# Mutational analysis of a nanobody designed against a flavin reductase-like protein

The target was a flavin reductase-like domain-containing protein from Eubacteriales.

Target sequence: MHTFQPCPIDVFESNPFTMLSKDWAVLTAGDEKKTNSMTISWGGFGVLWNKNVCYVFVRDSRYTKGFMDLCGTFSLTFFQKDFNRSILMYLGSVSGSREDKMKMTHLHVNYKDHIPFIDEGNLIVTCKMLSATRLTPDSFLDAEIEPQNYKNGDFHTMYIGEILTIMAR

Starting nanobody (VHH), numbered sequentially along the chain: DVQLVESGGGVVQPGGSLRLSCVASGYSISGFLMGWYRQAPGKEREKVAHITSDSLIFYADSAKGRFTISRDESKNTVYLQMNSLRPEDTAAYYCRAARFLGGDDYWGQGTLVTVSS

The two are predicted to dock like this:
Amino acid sequence: MHTFQPCPIDVFESNPFTMLSKDWAVLTAGDEKKTNSMTISWGGFGVLWNKNVCYVFVRDSRYTKGFMDLCGTFSLTFFQKDFNRSILMYLGSVSGSREDKMKMTHLHVNYKDHIPFIDEGNLIVTCKMLSATRLTPDSFLDAEIEPQNYKNGDFHTMYIGEILTIMAR
Amino acid sequence: DVQLVESGGGVVQPGGSLRLSCVASGYSISGFLMGWYRQAPGKEREKVAHITSDSLIFYADSAKGRFTISRDESKNTVYLQMNSLRPEDTAAYYCRAARFLGGDDYWGQGTLVTVSS
Repeated sequence: MHTFQPCPIDVFESNPFTMLSKDWAVLTAGDEKKTNSMTISWGGFGVLWNKNVCYVFVRDSRYTKGFMDLCGTFSLTFFQKDFNRSILMYLGSVSGSREDKMKMTHLHVNYKDHIPFIDEGNLIVTCKMLSATRLTPDSFLDAEIEPQNYKNGDFHTMYIGEILTIMAR
Repeated sequence: DVQLVESGGGVVQPGGSLRLSCVASGYSISGFLMGWYRQAPGKEREKVAHITSDSLIFYADSAKGRFTISRDESKNTVYLQMNSLRPEDTAAYYCRAARFLGGDDYWGQGTLVTVSS
């Protein structure tokens, strides 16, 4: 594999709708002692508070949430089209609290400025946490959202992270 | 409530074959990643195989070439065909159902496989 190279934000040319909803990403949080990763298909990119940001959403029940709340940073790893999607479905289905997902998939954690990411990816976005807001029933103005997505009360927290680095290979 | 019931375990000689079944009730398996895990006495539970809701398959190195995972949605059942069994395959085998991008994660109670010389 080629070495990751910086990708300036001004030349970042991707469709976030297909990147997230169809290609998916792996959200990774932690430090050099311990990390956890999960597949996501919801989120976004934007500008807020005069910063380039990622929006990511993590349910109360996810093991990754504890790492997000403790570490204050995270990364998004994107993969090339021919990457084994069974691995991505596994990472998005099972809890890291019950098994070592990197060991089970033979994936490797690497670091950029102490922020963990999945080495097998081809596009990496590292973030510093700016804001965390838990969605609650009062948040939903469309009455169909809660019964369709949160019947068991397992609400998302929206994390807004400032993009620190984009790396590609 | 989701229930997973494994069957098909037993005692077999080395080189033999077994087919494990996992019947699900209370939901359709089409919405879940279905997997097989095993745990030998005194060892950590390890993944054997999984099949995604869109039929993508993963095998652990210890299972490749010998085991085959499959599903039959009409019977709401997931199978593990185990061939060329070795004494090292002796373990309790567990079925798992995990909802992709959801919080649901269910385990069966297990079925014992013993491979004895």

All structures and mutational effects described here were computational predictions, evaluated at the interface, and none was measured.

## 1. T52N/L56F/F100I/G102P

The variant T52N/L56F/F100I/G102P ranked worse than the starting design, which remained the incumbent. It added an amide and an aromatic ring to CDR2, while CDR3 lost a ring and exchanged a flexible glycine for proline. Neither design could be placed reliably on the target, so contacts offered no explanation.

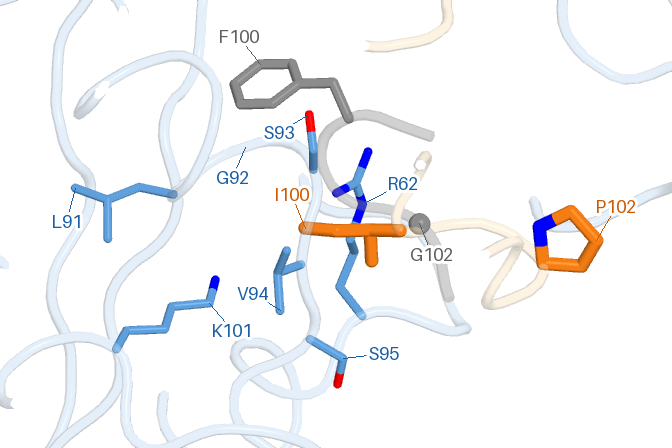
Binder mutations F100I/G102P near target Arg62, Gly92 and Ser93, with the old binder laid onto the new pose (old side chains gray, new ones orange, target residues blue). In every panel, a dashed line is a polar contact in that particular model; the text goes by what most predictions agree on, which may be fewer bonds.

## 2. R99T/L101E

R99T/L101E was predicted to diminish binding and was discarded. CDR3 became more negative, losing an arginine and gaining a glutamate in place of a hydrophobic leucine. The binding mode stayed uncertain, so the effect could not be traced to particular target residues.

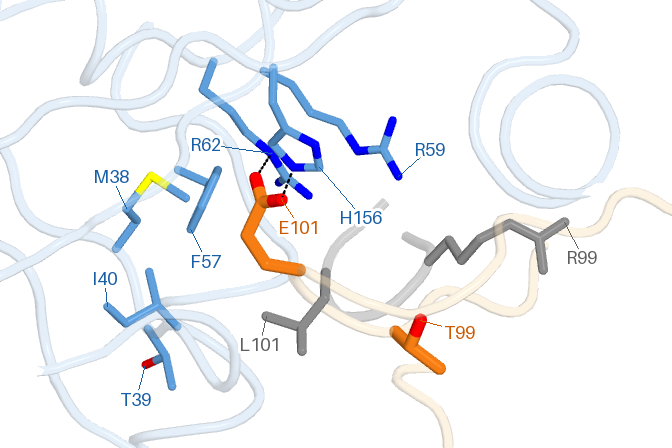
Binder mutations R99T/L101E with target Thr39, Arg59 and Arg62.

## 3. D54L/I57Q

With D54L/I57Q, predicted binding was reduced, and the starting design was kept. One CDR2 position changed from acidic to hydrophobic and another from hydrophobic to polar, without yielding a dependable model of the complex.

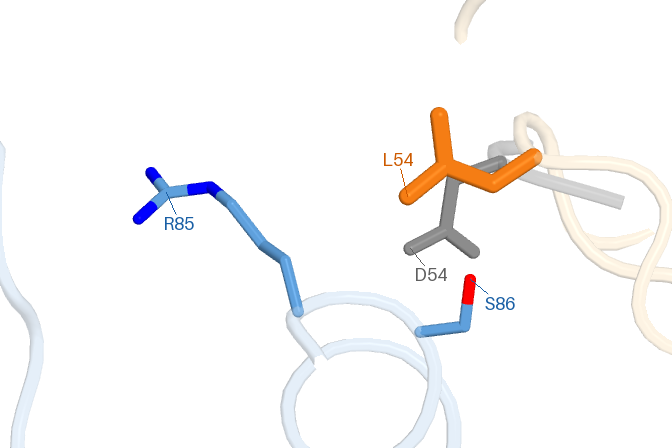
Binder mutation D54L near target Arg85 and Ser86, with the old binder superimposed on the new pose.

## 4. T52F/S53A/F100Y/L101F

T52F/S53A/F100Y/L101F ranked worse and was not carried forward. CDR2 lost two hydroxyls, CDR3 gained one, and each loop acquired an extra aromatic ring. The added nonpolar surface left the nanobody's orientation unresolved.

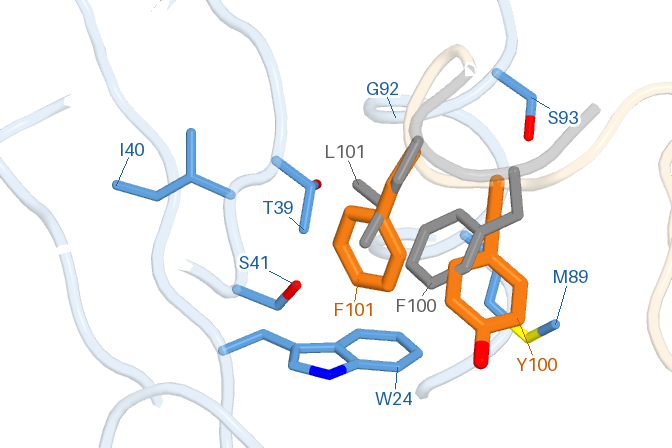
Binder mutations F100Y/L101F with target Trp24, Thr39, Met89 and Gly92.

## 5. L101I/D104E

L101I/D104E was predicted to destabilize the complex, leaving the incumbent in place. Both CDR3 mutations were conservative, one shifting a branch point and the other lengthening an acidic side chain. The model was again too uncertain to interpret.

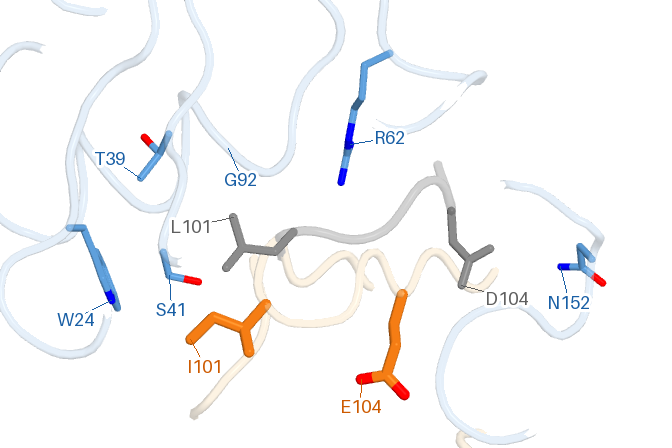
Binder mutations L101I/D104E with target Trp24, Thr39, Arg62 and Asn152.

## 6. T52V/S55D/F58L/G103P

T52V/S55D/F58L/G103P ranked far better and became the incumbent. The nanobody now adopted a well-defined position against a target helix. In CDR2, Val52 lay against target Ser86, Met89 and Tyr90, and Leu58 met target Tyr90 and Met104. In CDR3, Pro103 rested on target Arg59, on a strand. Binder Asp55 made no persistent contact.

Valine resembles threonine in shape but has a methyl in place of the hydroxyl, which plausibly suited this nonpolar helical face. Leucine may have fitted more easily than a rigid phenyl ring, and proline may have stiffened CDR3. Because the mutations arrived together, none could be credited individually.

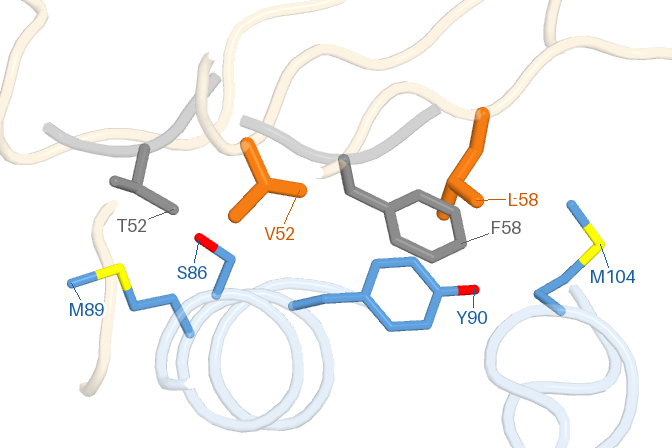
Binder mutations T52V/F58L with target Ser86, Met89, Tyr90 and Met104.

## 7. H50Y/R99A

H50Y/R99A was predicted to boost binding, and both mutations were carried forward. In CDR2, His50 had only grazed target Tyr90, Val94 and Glu99, whereas Tyr50 packed against all three and hydrogen-bonded to the glutamate. Binder Ala99, like the arginine before it, merely brushed target Gly92 and Ser93. Binder Leu101 shifted from target Thr39 to Ser41. The longer reach of tyrosine seemed the likelier source of the gain, although the two mutations were not separated.

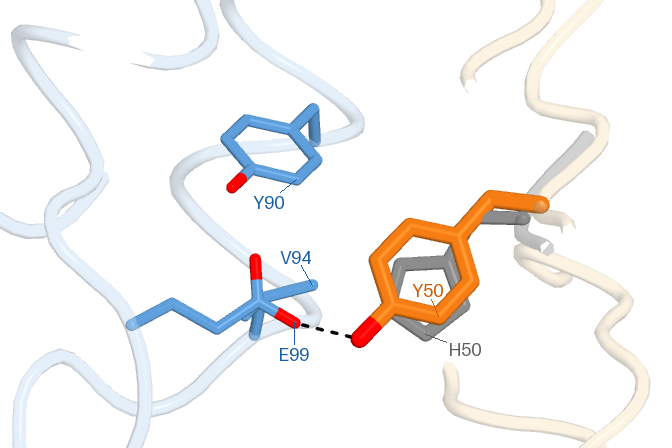
Binder mutation H50Y with target Tyr90, Val94 and Glu99.

## 8. Y50F

Y50F reduced predicted binding, so the tyrosine was retained. Binder Phe50 still packed against target Tyr90 and Glu99 but lost the hydrogen bond to Glu99 and the contact with Val94. Since only a hydroxyl had been removed, that group evidently contributed, probably by donating to the carboxylate and holding the ring in position.

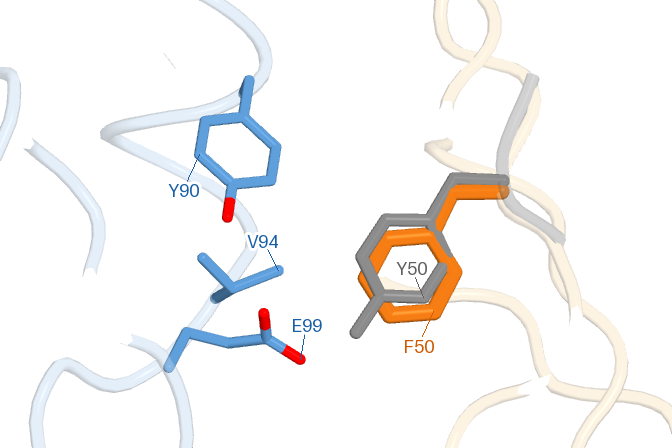
Binder mutation Y50F with target Tyr90, Val94 and Glu99.

## 9. G102Y

G102Y ranked far worse than the incumbent and was dropped. In CDR3, the backbone hydrogen bond between Gly102 and target Arg62 gave way to packing by the new tyrosine. Binder Phe100 gained contacts with target Trp24, Thr39 and Gly92, but binder Ala98 and Leu101 lost theirs with target Ser93 and Ser41, respectively. The bulky ring probably forced the loop into a less favorable arrangement.

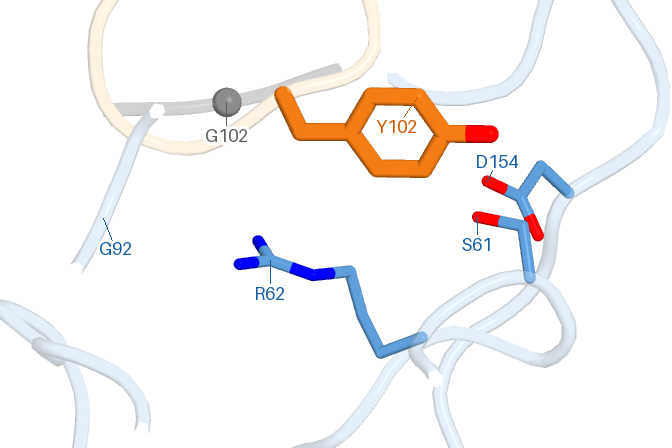
Binder mutation G102Y with target Ser61, Arg62, Gly92 and Asp154.

## 10. S53G

S53G was predicted to stabilize the complex and became the incumbent. Binder Ser53 had hydrogen-bonded to target Ser86, whereas glycine only skimmed Ser86 and Met89. That target serine now bonded to binder Asp54 through a backbone hydrogen bond and lost its packing with binder Val52. Framework Lys47 also settled against target Glu99 and Met104. Removing the side chain may have let CDR2 reseat on the helix, outweighing the lost bond.

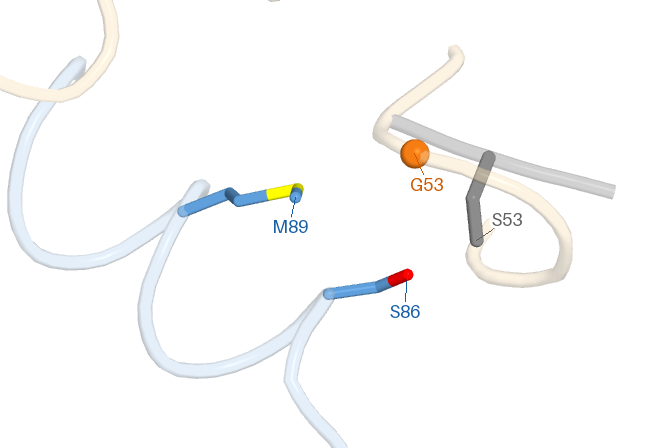
Binder mutation S53G with target Ser86 and Met89.

## 11. A99N/F100L

Predicted binding was reduced by A99N/F100L, and the incumbent stood. Binder Ala99 had by now formed a backbone hydrogen bond with target Ser93, which Asn99 scarcely reached. Binder Leu100 contacted target Trp24, Thr39 and Gly92 instead of Met89, the partner of the phenylalanine.

Binder Leu101 meanwhile lost target Trp24 and Thr39, suggesting that its neighbor had displaced it. CDR1 Leu33 also left target Tyr90, although binder Arg96 gained a hydrogen bond to the backbone of target Ser93.

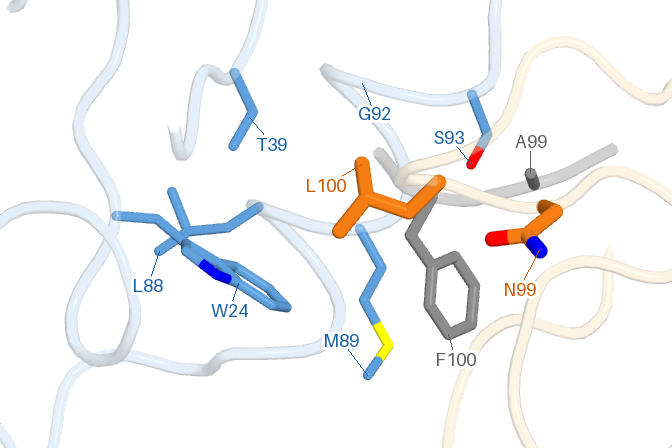
Binder mutations A99N/F100L with target Trp24, Thr39, Met89 and Ser93.

## 12. Y50H/D54F/L58N/P103A

Y50H/D54F/L58N/P103A was predicted to diminish binding sharply and was rejected. Binder His50 kept a hydrogen bond to target Glu99 but lost Val94. Binder Phe54 and Ala103 made no lasting contacts, giving up the backbone bond to target Ser86 and the packing against target Arg59, respectively. Polar Asn58 of the binder met target Glu99 and Met104 but no longer Tyr90.

Binder Leu33 also lost target Tyr90, and framework Glu44 lost its salt bridge to target Arg98. The decline probably reflected several losses together, including thinner coverage of that tyrosine.

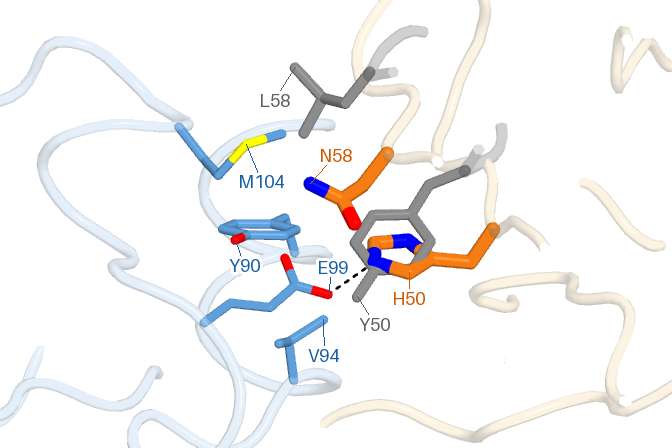
Binder mutations Y50H/L58N with target Tyr90, Val94, Glu99 and Met104.

## 13. I57T/A99R/F100Y/G102S

I57T/A99R/F100Y/G102S improved predicted binding and replaced the incumbent. Binder position 57 had no stable target contact before or after, and binder Tyr100 preserved the aromatic packing against target Met89. In CDR3, the restored Arg99 and the new Ser102 only lightly touched target Ser93 and Arg62, respectively, where their predecessors had made backbone hydrogen bonds. Binder Leu101 gained target Gly92 and lost Ser41, while framework Lys47 lost a salt bridge to target Glu99.

These contacts did not explain the improvement. They did suggest that the hydrogen bond at binder position 102 was dispensable, making bulk the likelier problem in G102Y.

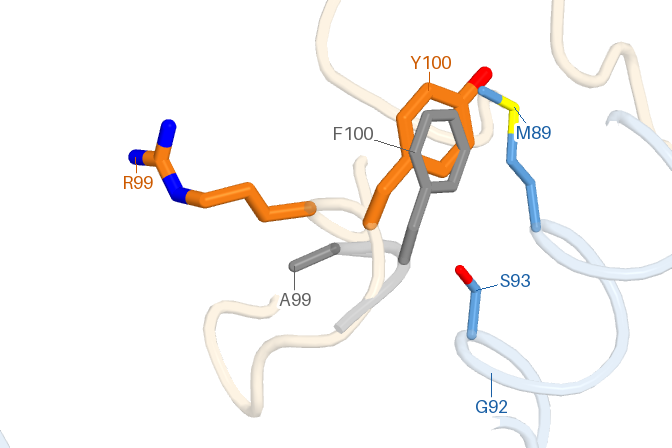
Binder mutations A99R/F100Y with target Met89, Gly92 and Ser93.

## 14. Y50H/A98L/Y100F/P103G

Y50H/A98L/Y100F/P103G was predicted to destabilize the complex markedly and was not adopted. Binder His50 made only glancing contact with target Val94 and Glu99, with no hydrogen bond, and binder Gly103 lost target Arg59. Binder Leu98, like alanine, hardly engaged target Ser93.

CDR3 rearranged, with Phe100 spreading onto target Trp24, Thr39 and Gly92. Binder Leu101 left target Trp24 but formed backbone hydrogen bonds with target Arg62 and Gly92. These gains apparently failed to offset the losses, notably those at binder positions 50 and 103.

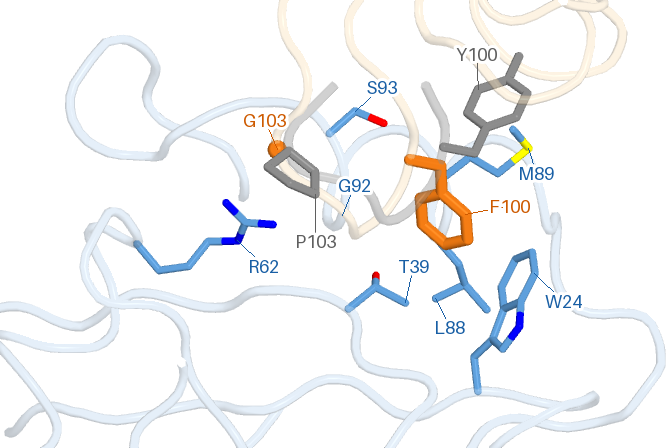
Binder mutations Y100F/P103G with target Trp24, Thr39, Arg62 and Met89.

## 15. V52T/G53S/Y100F/L101M

V52T/G53S/Y100F/L101M ranked far worse, and the incumbent was kept. In the incumbent, binder Val52 covered target Met89 and Tyr90 and made a backbone hydrogen bond with Ser86, while binder Leu101 lay against target Trp24, Thr39 and Gly92. The variant could no longer be positioned with confidence. Every design with binder Thr52 shared that uncertainty, consistent with a hydroxyl being unwelcome against the helix, but the other three mutations may also have contributed.

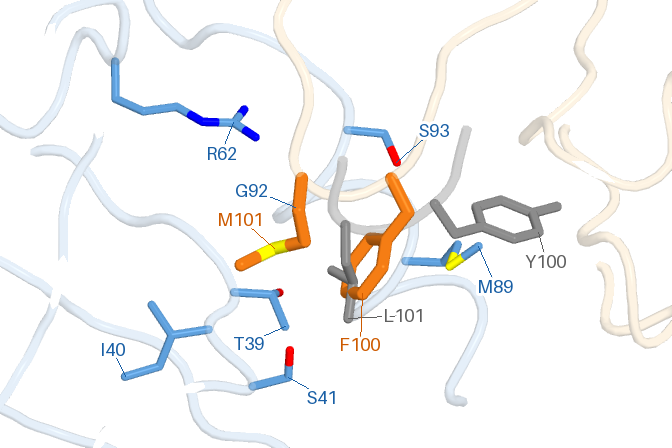
Binder mutations Y100F/L101M with target Thr39, Ser41, Met89 and Gly92.

## 16. Y50H/A98L/Y100F/L101F

With Y50H/A98L/Y100F/L101F, predicted binding was greatly reduced, and the variant was set aside. CDR3 packing held: Phe100 and Phe101 kept their predecessors' partners, and Leu98 pressed more closely on target Ser93. Binder His50, however, lost the tyrosine's close packing and its hydrogen bond to target Glu99, and binder Asp54 lost its bond to target Ser86. Framework Lys47 exchanged its packing for a salt bridge to target Glu99. The pattern pointed toward a loosened CDR2, without excluding a cost in CDR3.

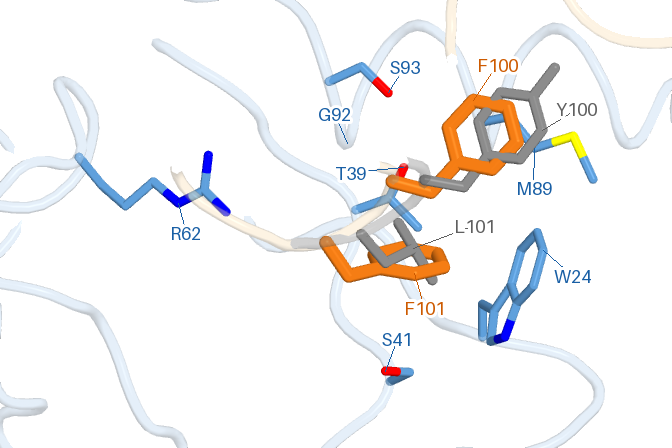
Binder mutations Y100F/L101F with target Trp24, Thr39, Met89 and Gly92.

## 17. L101V/P103D

L101V/P103D was predicted to diminish binding substantially and was not retained. The shorter binder Val101 fell away from target Trp24, Thr39 and Gly92 and only grazed Ser41. Binder Asp103 made marginal contact with target Arg59 and Arg62, forming no salt bridge despite the complementary charges. In CDR2, Val52 lost target Tyr90 and Asp55 lost a hydrogen bond to target Ser86. Hydrophobic reach and loop shape thus appeared more valuable here than added charge.

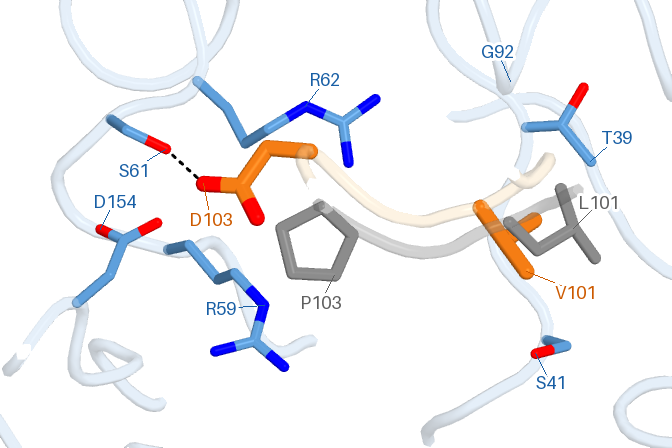
Binder mutations L101V/P103D with target Thr39, Ser41, Arg59 and Arg62.

## Final design and interface preferences

Variant 13 was the best overall and ranked far better than the starting design. It carried H50Y/T52V/S53G/S55D/I57T/F58L/F100Y/G102S/G103P, and its interface was predicted with confidence.

Final sequence: DVQLVESGGGVVQPGGSLRLSCVASGYSISGFLMGWYRQAPGKEREKVAYIVGDDLTLYADSAKGRFTISRDESKNTVYLQMNSLRPEDTAAYYCRAARYLSPDDYWGQGTLVTVSS

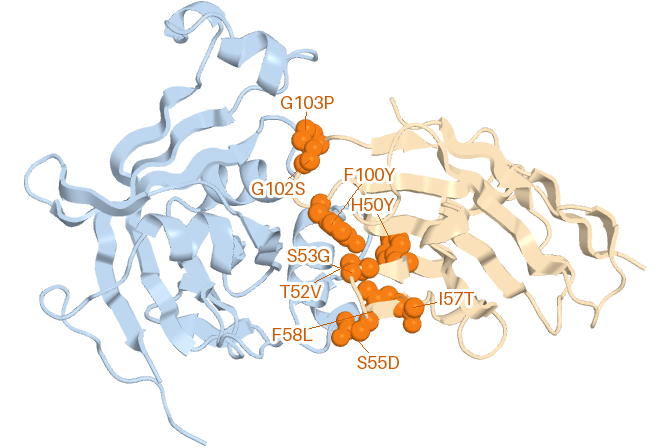
The whole final complex, with the target pale blue, the binder pale orange and side chains that differ from the start shown as orange spheres.

The predictions favored a binder that surrounded target Met89 and Tyr90 with nonpolar side chains, supplied by Leu33, Val52, Leu58 and the rings of Tyr50 and Tyr100. Binder Leu56 extended this coverage to target Ser86 and Ile87. Single mutations supported tyrosine at binder position 50, whose hydroxyl reached target Glu99, and glycine at position 53. Further polar contacts joined binder Asp54 and Asp55 to target Ser86, and framework Glu44 to target Arg98. In CDR3, the favored pattern was leucine at 101 against target Trp24, Thr39 and Gly92, a small residue at 102, and proline at 103 against target Arg59.

The clearest changes to avoid were removing the hydroxyl of binder Tyr50 and placing a bulky ring at position 102. On the weaker evidence of combined mutations, the predictions also disfavored histidine at binder position 50, polar residues at 52 or 58, a nonaromatic residue at 100, and replacement of Leu101 or Pro103.